Q: One phenylalanine on the target, cardiotrophin-2 from Pipidae, lies against a cluster of aromatic side chains from the starting minibinder.

The target sequence is: MEVLRAIVEASPDILSMQQEQETLAAKEQKEQVLNLVTSIQKQSDALVKEYLSHQGAPFSSNGFSYPLHQLKDLPWLDINLLPSSPWKSLVFSLSAYSTLIGWFESTLKWQRKLNSRAQKLIDHLEASYQHVRALSSSLSSLLQEPIPTSQAMPEIKEVFTQKVTGYGVCQCFCDWMAQTKRDMENLVAETSV

The starting binder is: MLTEAEREFRERVARARARDGKLTYDRLYALAEEVAEEMGLDEEETDALELLFWEDRQEERAQ

The two are predicted to dock like this:
Amino acid sequence: MEVLRAIVEASPDILSMQQEQETLAAKEQKEQVLNLVTSIQKQSDALVKEYLSHQGAPFSSNGFSYPLHQLKDLPWLDINLLPSSPWKSLVFSLSAYSTLIGWFESTLKWQRKLNSRAQKLIDHLEASYQHVRALSSSLSSLLQEPIPTSQAMPEIKEVFTQKVTGYGVCQCFCDWMAQTKRDMENLVAETSV
Amino acid sequence: MLTEAEREFRERVARARARDGKLTYDRLYALAEEVAEEMGLDEEETDALELLFWEDRQEERAQ
Repeated sequence: MEVLRAIVEASPDILSMQQEQETLAAKEQKEQVLNLVTSIQKQSDALVKEYLSHQGAPFSSNGFSYPLHQLKDLPWLDINLLPSSPWKSLVFSLSAYSTLIGWFESTLKWQRKLNSRAQKLIDHLEASYQHVRALSSSLSSLLQEPIPTSQAMPEIKEVFTQKVTGYGVCQCFCDWMAQTKRDMENLVAETSV
Repeated sequence: MLTEAEREFRERVARARARDGKLTYDRLYALAEEVAEEMGLDEEETDALELLFWEDRQEERAQ
């Protein structure tokens, strides 16, 4: 043991190689997360339009508009509340993703009943749900932060409110994917030389 | 069929307002769906009825 310790201590090249290997692994992990969120973000815009097209009037009508930010229980992105560093911004996003996961579960439950024959929409919602879970898990591992607990989702029985809440979930998902992609791009740039 | 459905919807809305006051979007939507189902409206007719309540709501807010 003492001979091995002395060799390591006396051999800066061995220590430098270990540091280089750890730095490369950390860079690869960040790039993998960036690739994941980039792929998810590309799919997210199509989800909102697809969702609305299946809900019937008035949601499917050309020019439909709703003040979604009045849905106060959704974890809306607010740029003014984000920490300035990409690392801290990503940590902040974990709580938003925990809440969003719960709302995706409710939205899937509602849509499977309301639009049971809209297989493409339901598959896309399920994929988005699994993507947020995978991203949240990957971010938790990268940041070494636990995934926050979220409150139980309130029960919503009214069909109109279920439909508009799902619209808000899809939009909130889009907003957060774009923001996490920006934060990951900045984090990867900070690591690259 | 749609003209009769529009009359029935407006009558139910009027009765509900008389009883309960201002109606939420949820209540209006539910009334439109009830009328559409009871009168056997197809998808296009149902969309027209549900769009009617939305347009009326927007016109009311503009006043």

How do the two meet?

A: Every structure and binding outcome here comes from computed models, not from measurement. That phenylalanine is target F160, touched by Y25 and Y29 from the binder's second helix and F53 and W54 from its third. Binder W54 also lies against target P58, F64 and Y66. Hydrogen bonds join binder D26 to target T161, binder Y29 to target K163, and binder D47 to the backbone of target A57.

Q: With that binder as the working design, how do the mutations E33->G, D47->S and L51->S rate?

A: Very harmful, the prediction says. Binder D47 bonds to target A57, L51 grazes target A57, P58 and S61, and E33 has no steady partner. The mutant finds no reliable placement, so its new contacts are unknown. Serine may be too short here, and glycine may loosen the second helix.

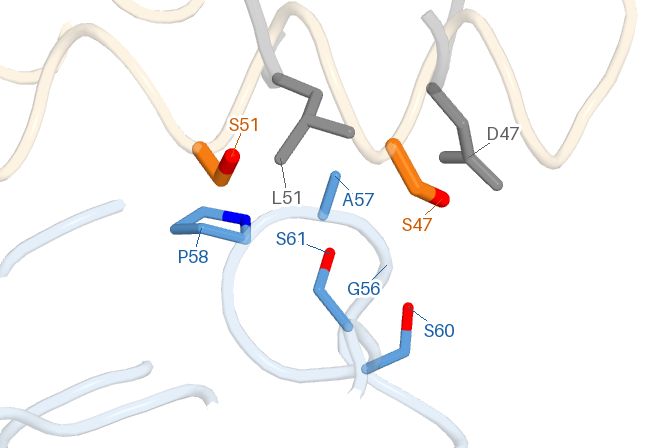
D47->S and L51->S near target A57, P58 and S61, with old side chains gray, new ones orange and target residues blue. These views use one predicted model apiece and draw its polar contacts as dashes; a bond that most other predictions lack is treated as absent in the text.

Q: Does binding survive D26->A, E50->Q and F53->I intact?

A: No, it is predicted to weaken, and the binder's position becomes uncertain. Alanine cannot make D26's side-chain hydrogen bonds to target T161, isoleucine removes a ring from beside target F160, and glutamine neutralizes the side chain on target A57. Any of these could contribute.

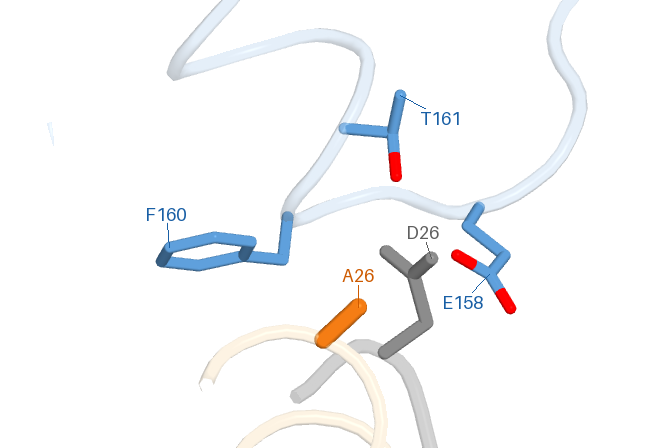
D26->A beside target E158, F160 and T161.

Q: Is the design with Y25->Q, D26->N and D47->L worse at binding than the working design?

A: Yes, far worse in the model, with no trustworthy arrangement. Glutamine gives up Y25's ring against target F160, asparagine alters the group bonding to target T161, and leucine's side chain cannot bond to the backbone of target A57.

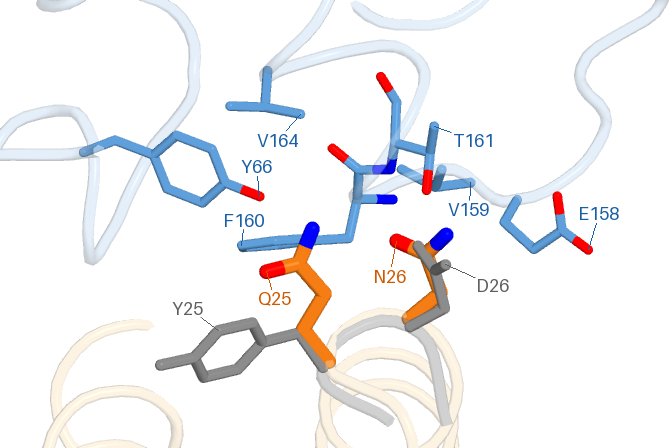
D26->N and Y25->Q, laid onto the earlier design's pose near target E158, F160 and T161.

Q: True or false: Y29->V, D47->V and L51->Y make the binder hold less tightly.

A: True, much less tightly by prediction, and no clear complex emerges. Binder Y29 rests on target V159 and F160 and bonds to K163. The valines can reproduce neither that bond nor D47's, while tyrosine at 51 may crowd target A57 and P58.

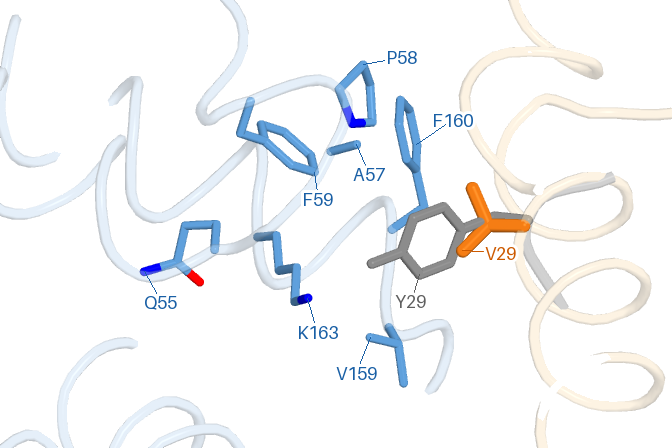
Y29->V, overlaid on the earlier design's pose beside target V159, F160 and K163.

Q: Suppose Y25->F, Y29->W and E50->R go in. What happens to binding?

A: Predicted binding falls steeply, leaving the placement unresolved. Both tyrosines on target F160 become other aromatics, but lose their hydroxyls, including the likely partner of target K163. The charge beside target A57 also reverses, so the causes cannot be separated.

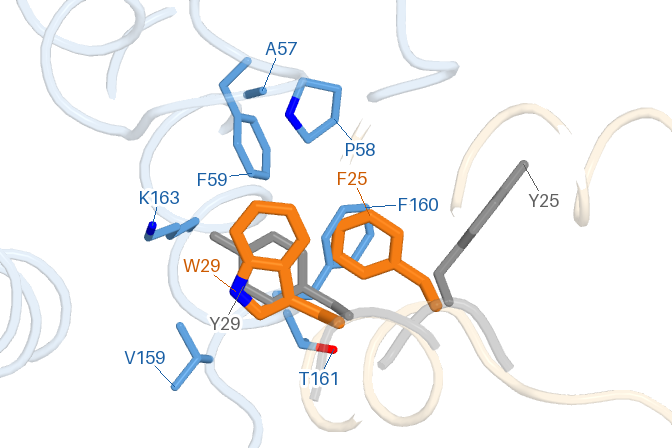
Y29->W and Y25->F, laid onto the earlier design's pose near target V159, F160 and K163.

Q: How does E50->F change binding?

A: It boosts predicted binding, and this becomes the working design. Glutamate and phenylalanine both rest on target A57, so the partner stays the same. A nonpolar ring plausibly suits alanine's methyl group better than a carboxylate, which is costly to shield from water.

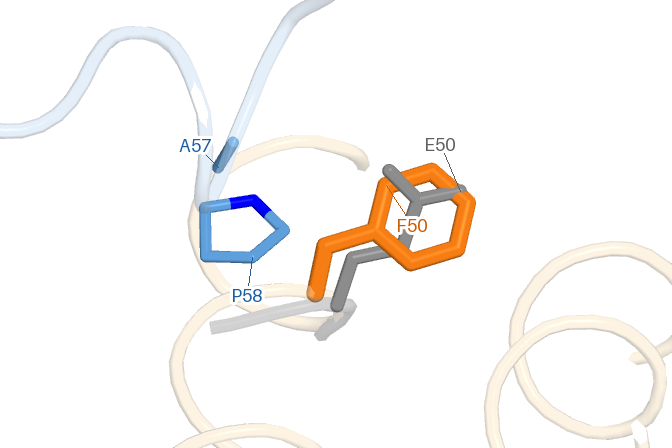
E50->F beside target A57 and P58.

Q: How do E33->A, F50->D and W54->F rate?

A: Severely harmful, according to the model, which cannot place the binder reliably. Binder E33 only brushes target V159. Aspartate returns a charge to the contact with target A57, and phenylalanine may be too small to span target P58, F64, Y66 and F160 as W54 does.

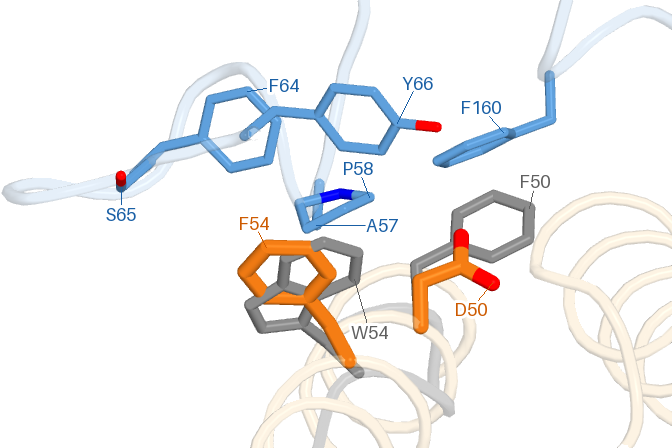
W54->F and F50->D near target A57, P58, F64, Y66 and F160.

Q: Does binding come through Y25->W, D47->E and L51->V intact?

A: No, it is expected to weaken greatly. Binder W25 keeps the tyrosine's current partners, target Y66 and F160. However, E47 touches target A57 without the hydrogen bond, and V51 leaves target A57 and P58, merely grazing S61. Binder W54 also trades target F160 for S65, perhaps displaced by the larger ring at 25.

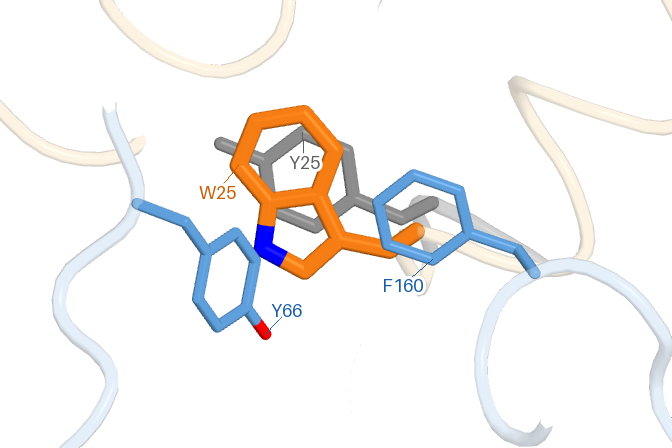
Y25->W beside target Y66 and F160.

Q: Is the design with E33->V, F50->M and W54->H worse than the working design?

A: Yes, its computed binding is much worse, with no dependable geometry. Methionine keeps the position facing target A57 nonpolar, but histidine is smaller and more polar than tryptophan, probably a poor match for the patch around target F64 and Y66. Valine at 33 may also destabilize its helix.

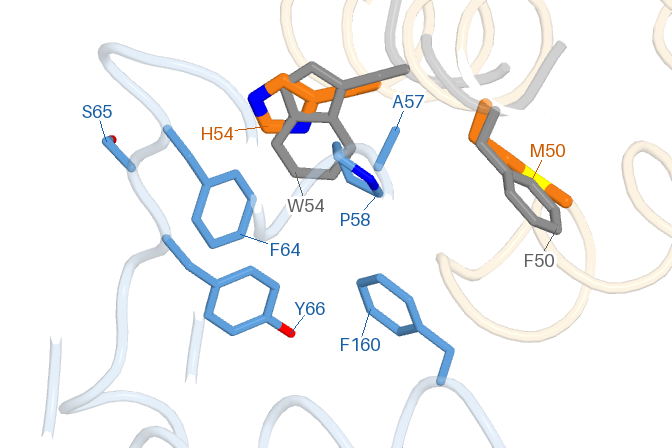
W54->H and F50->M near target A57, F64, Y66 and F160.

Q: True or false: Y29->W alone binds less tightly than the working design.

A: True, and the predicted loss is large. Tyrosine touches target F160 and hydrogen-bonds to K163. Tryptophan spreads across target F59, V159, F160 and K163 but makes no such bond. Broader contact apparently cannot make up for the missing hydroxyl or the strain of fitting a larger ring.

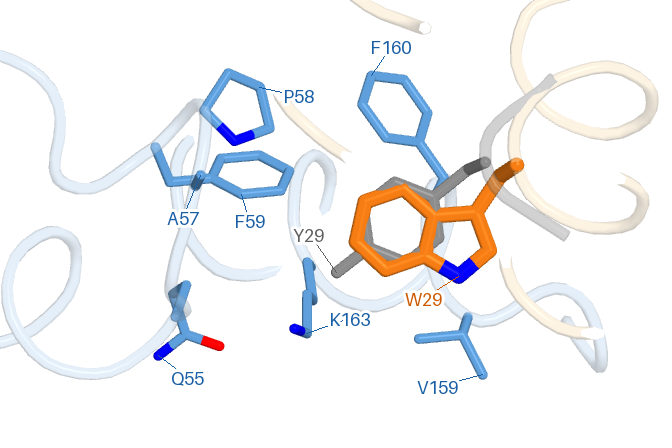
Y29->W among target F59, V159, F160 and K163.

Q: What happens to binding with E6->M, L28->G and L51->M?

A: It increases in the model, and all three mutations join the working design. Methionine at 51 keeps leucine's contacts with target A57 and P58 and adds S61, while binder positions 6 and 28 have no steady partner before or after. The longer, flexible side chain is a plausible cause, though its effect is not isolated.

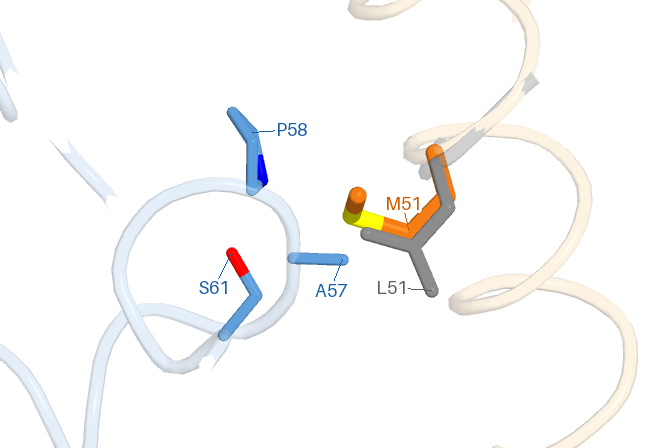
L51->M beside target A57, P58 and S61.

Q: Briefly, how do Y25->K, Y29->F and F50->R change binding?

A: They erode predicted binding badly, and no convincing complex forms. Positive charges replace the rings lying on target Y66, F160 and A57, probably a poor fit for those largely nonpolar surfaces. Phenylalanine at 29 also lacks the hydroxyl for bonding to target K163.

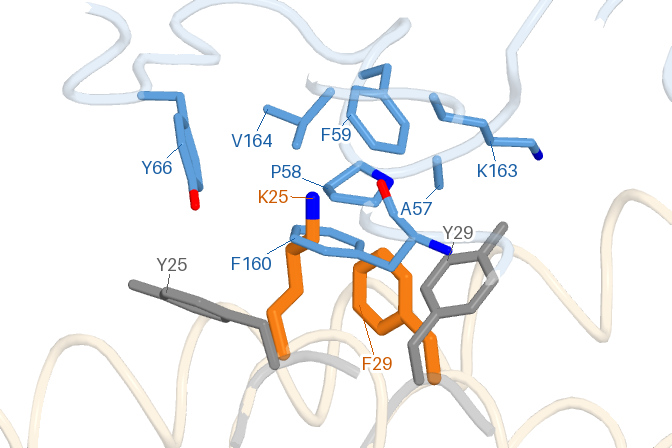
Y29->F and Y25->K, overlaid on the earlier design's pose near target Y66, F160 and K163.

Q: How does D47->E rate by itself?

A: Very harmful, by prediction. Glutamate retains the contact and backbone bond with target A57 and adds G56. Meanwhile, binder F50 moves from target A57 to P58 and F160, and binder M51 loses target S61. The extra methylene may push the third helix out of its favored seating.

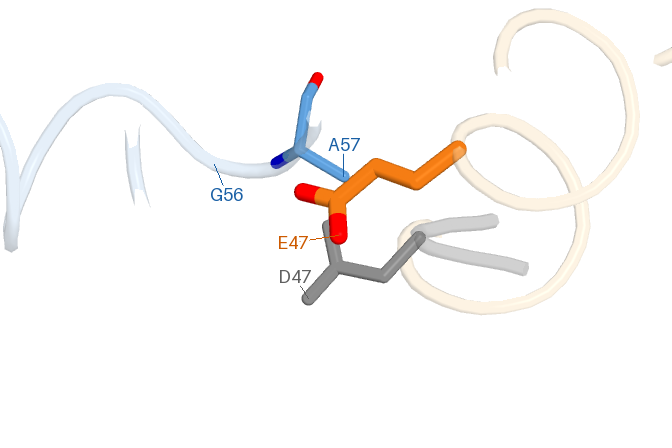
D47->E beside target G56 and A57.

Q: Does binding survive D26->I, Y29->H and E33->R?

A: No, modelled binding weakens sharply, and the docking is uncertain. Isoleucine removes a like charge near target E158 but forfeits the side-chain bonds to target T161. Histidine may not reach target K163, and arginine reverses the charge at a faint contact with target V159.

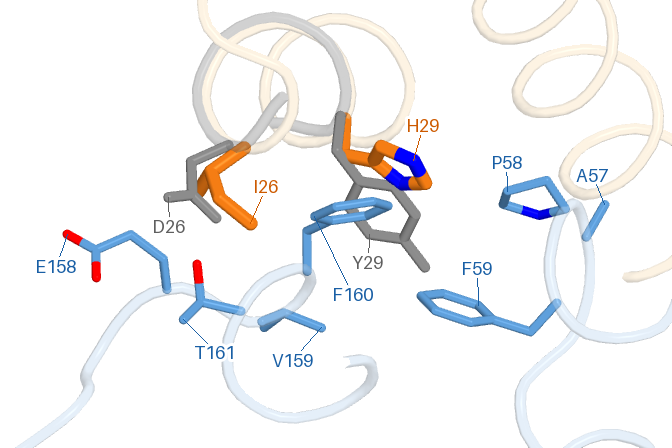
Y29->H and D26->I, laid onto the earlier design's pose near target E158, F160 and T161.

Q: Is the design with Y25->G, Y29->I and E33->Y worse at binding?

A: Yes, it is predicted to be far worse, with no settled position. Both tyrosines against target F160 disappear, along with the group bonding to target K163. A new ring at 33, which previously just skims target V159, evidently does not compensate.

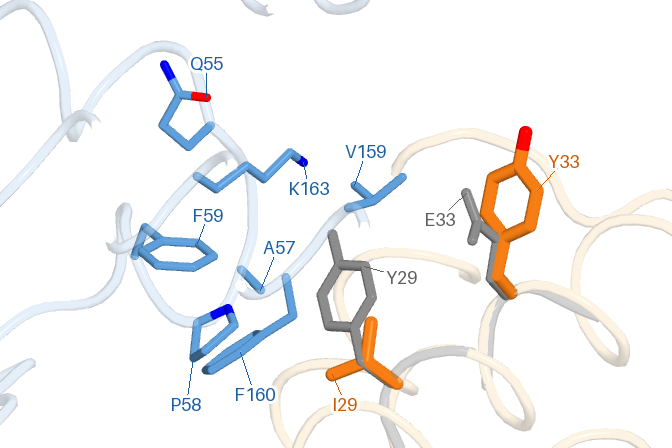
Y29->I and E33->Y, overlaid on the earlier design's pose near target V159, F160 and K163.

Q: True or false: Y25->V, Y29->W and D47->F loosen binding.

A: True, greatly so in the prediction, and the new contacts cannot be trusted. Valine offers target Y66 and F160 less surface, phenylalanine cannot make D47's bond to target A57, and tryptophan at 29 is already unfavorable alone.

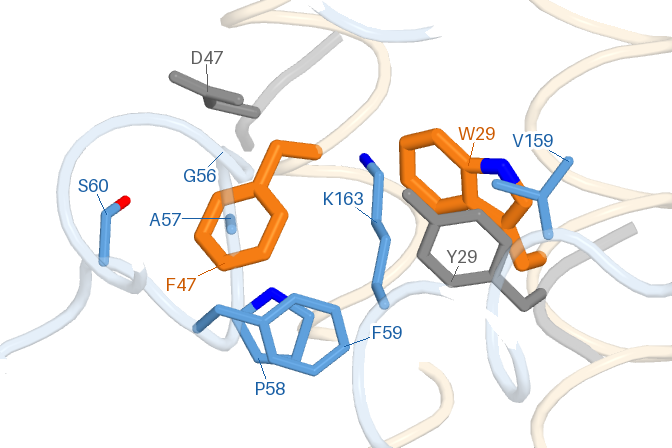
Y29->W and D47->F, laid onto the earlier design's pose near target A57, V159 and K163.

Q: If E11->R, R27->K and L41->A go in, what happens to binding?

A: Predicted binding increases, and the working design takes all three. These positions lie in the binder's first helix, second helix and a loop, respectively, and none steadily touches the target before or after. Binder D47 even loses its bond to target A57, so the contacts do not explain the gain.

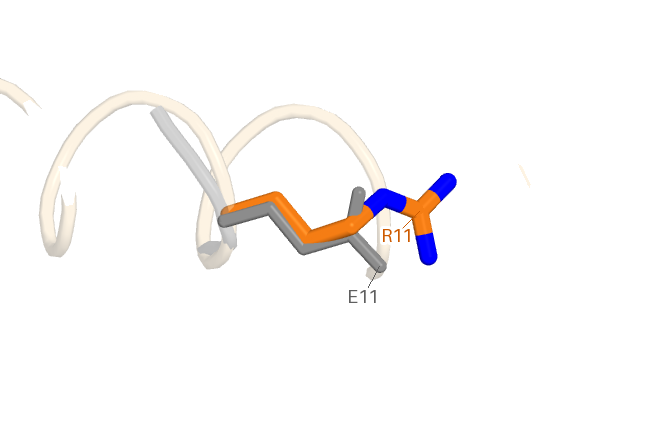
E11->R, with no target residue close enough to be drawn.

Q: In short, how do R15->E, D42->S and D56->L change binding?

A: They erode it heavily in the model, leaving no reliable complex. The original residues, in the binder's first helix, a loop and the third helix, have no steady target partners, so contacts offer no explanation. An effect on the binder's own fold is possible.

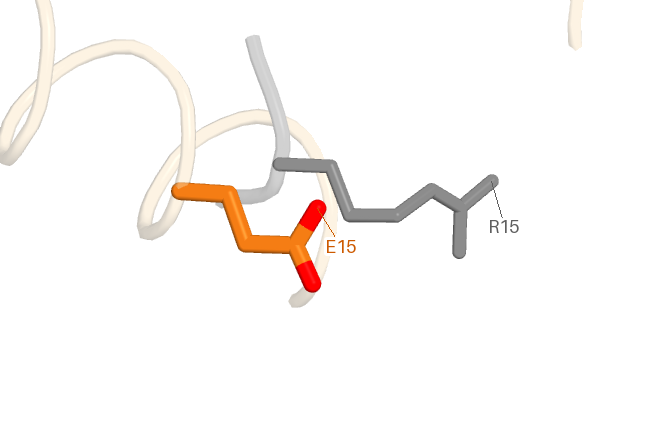
R15->E, with no target residue near enough to be shown.

Q: Which design is best overall?

A: The one carrying E6->M, E11->R, R27->K, L28->G, L41->A, E50->F and L51->M. It is predicted to bind far better than the start, and its interface is modelled with confidence.

Its sequence is: MLTEAMREFRRRVARARARDGKLTYDKGYALAEEVAEEMGADEEETDALFMLFWEDRQEERAQ

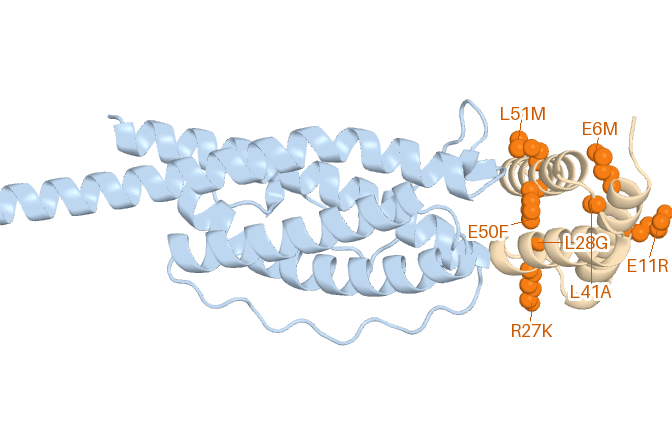
The whole final complex, with the target pale blue, the binder pale orange and side chains that differ from the start as orange spheres.

Q: What does this target want from a binder?

A: The predictions favor aromatic side chains around target F160, supplied by binder Y25, Y29, F53 and W54, with the tryptophan also covering target P58, F64 and Y66. They favor keeping hydrogen bonds from binder D26 to target T161 and from binder Y29 to target K163. Beside target A57, they favor nonpolar side chains: phenylalanine at 50 and, less certainly, methionine at 51.

The clearest things to avoid are tryptophan at binder position 29 and glutamate at 47, each unfavorable alone despite touching more of the target. At 47, fit probably matters more than the hydrogen bond, which the best design lacks. Charge at 50, smaller residues at 25, 53 or 54, and replacing D26 also look unfavorable, although most of that evidence comes from combined mutations.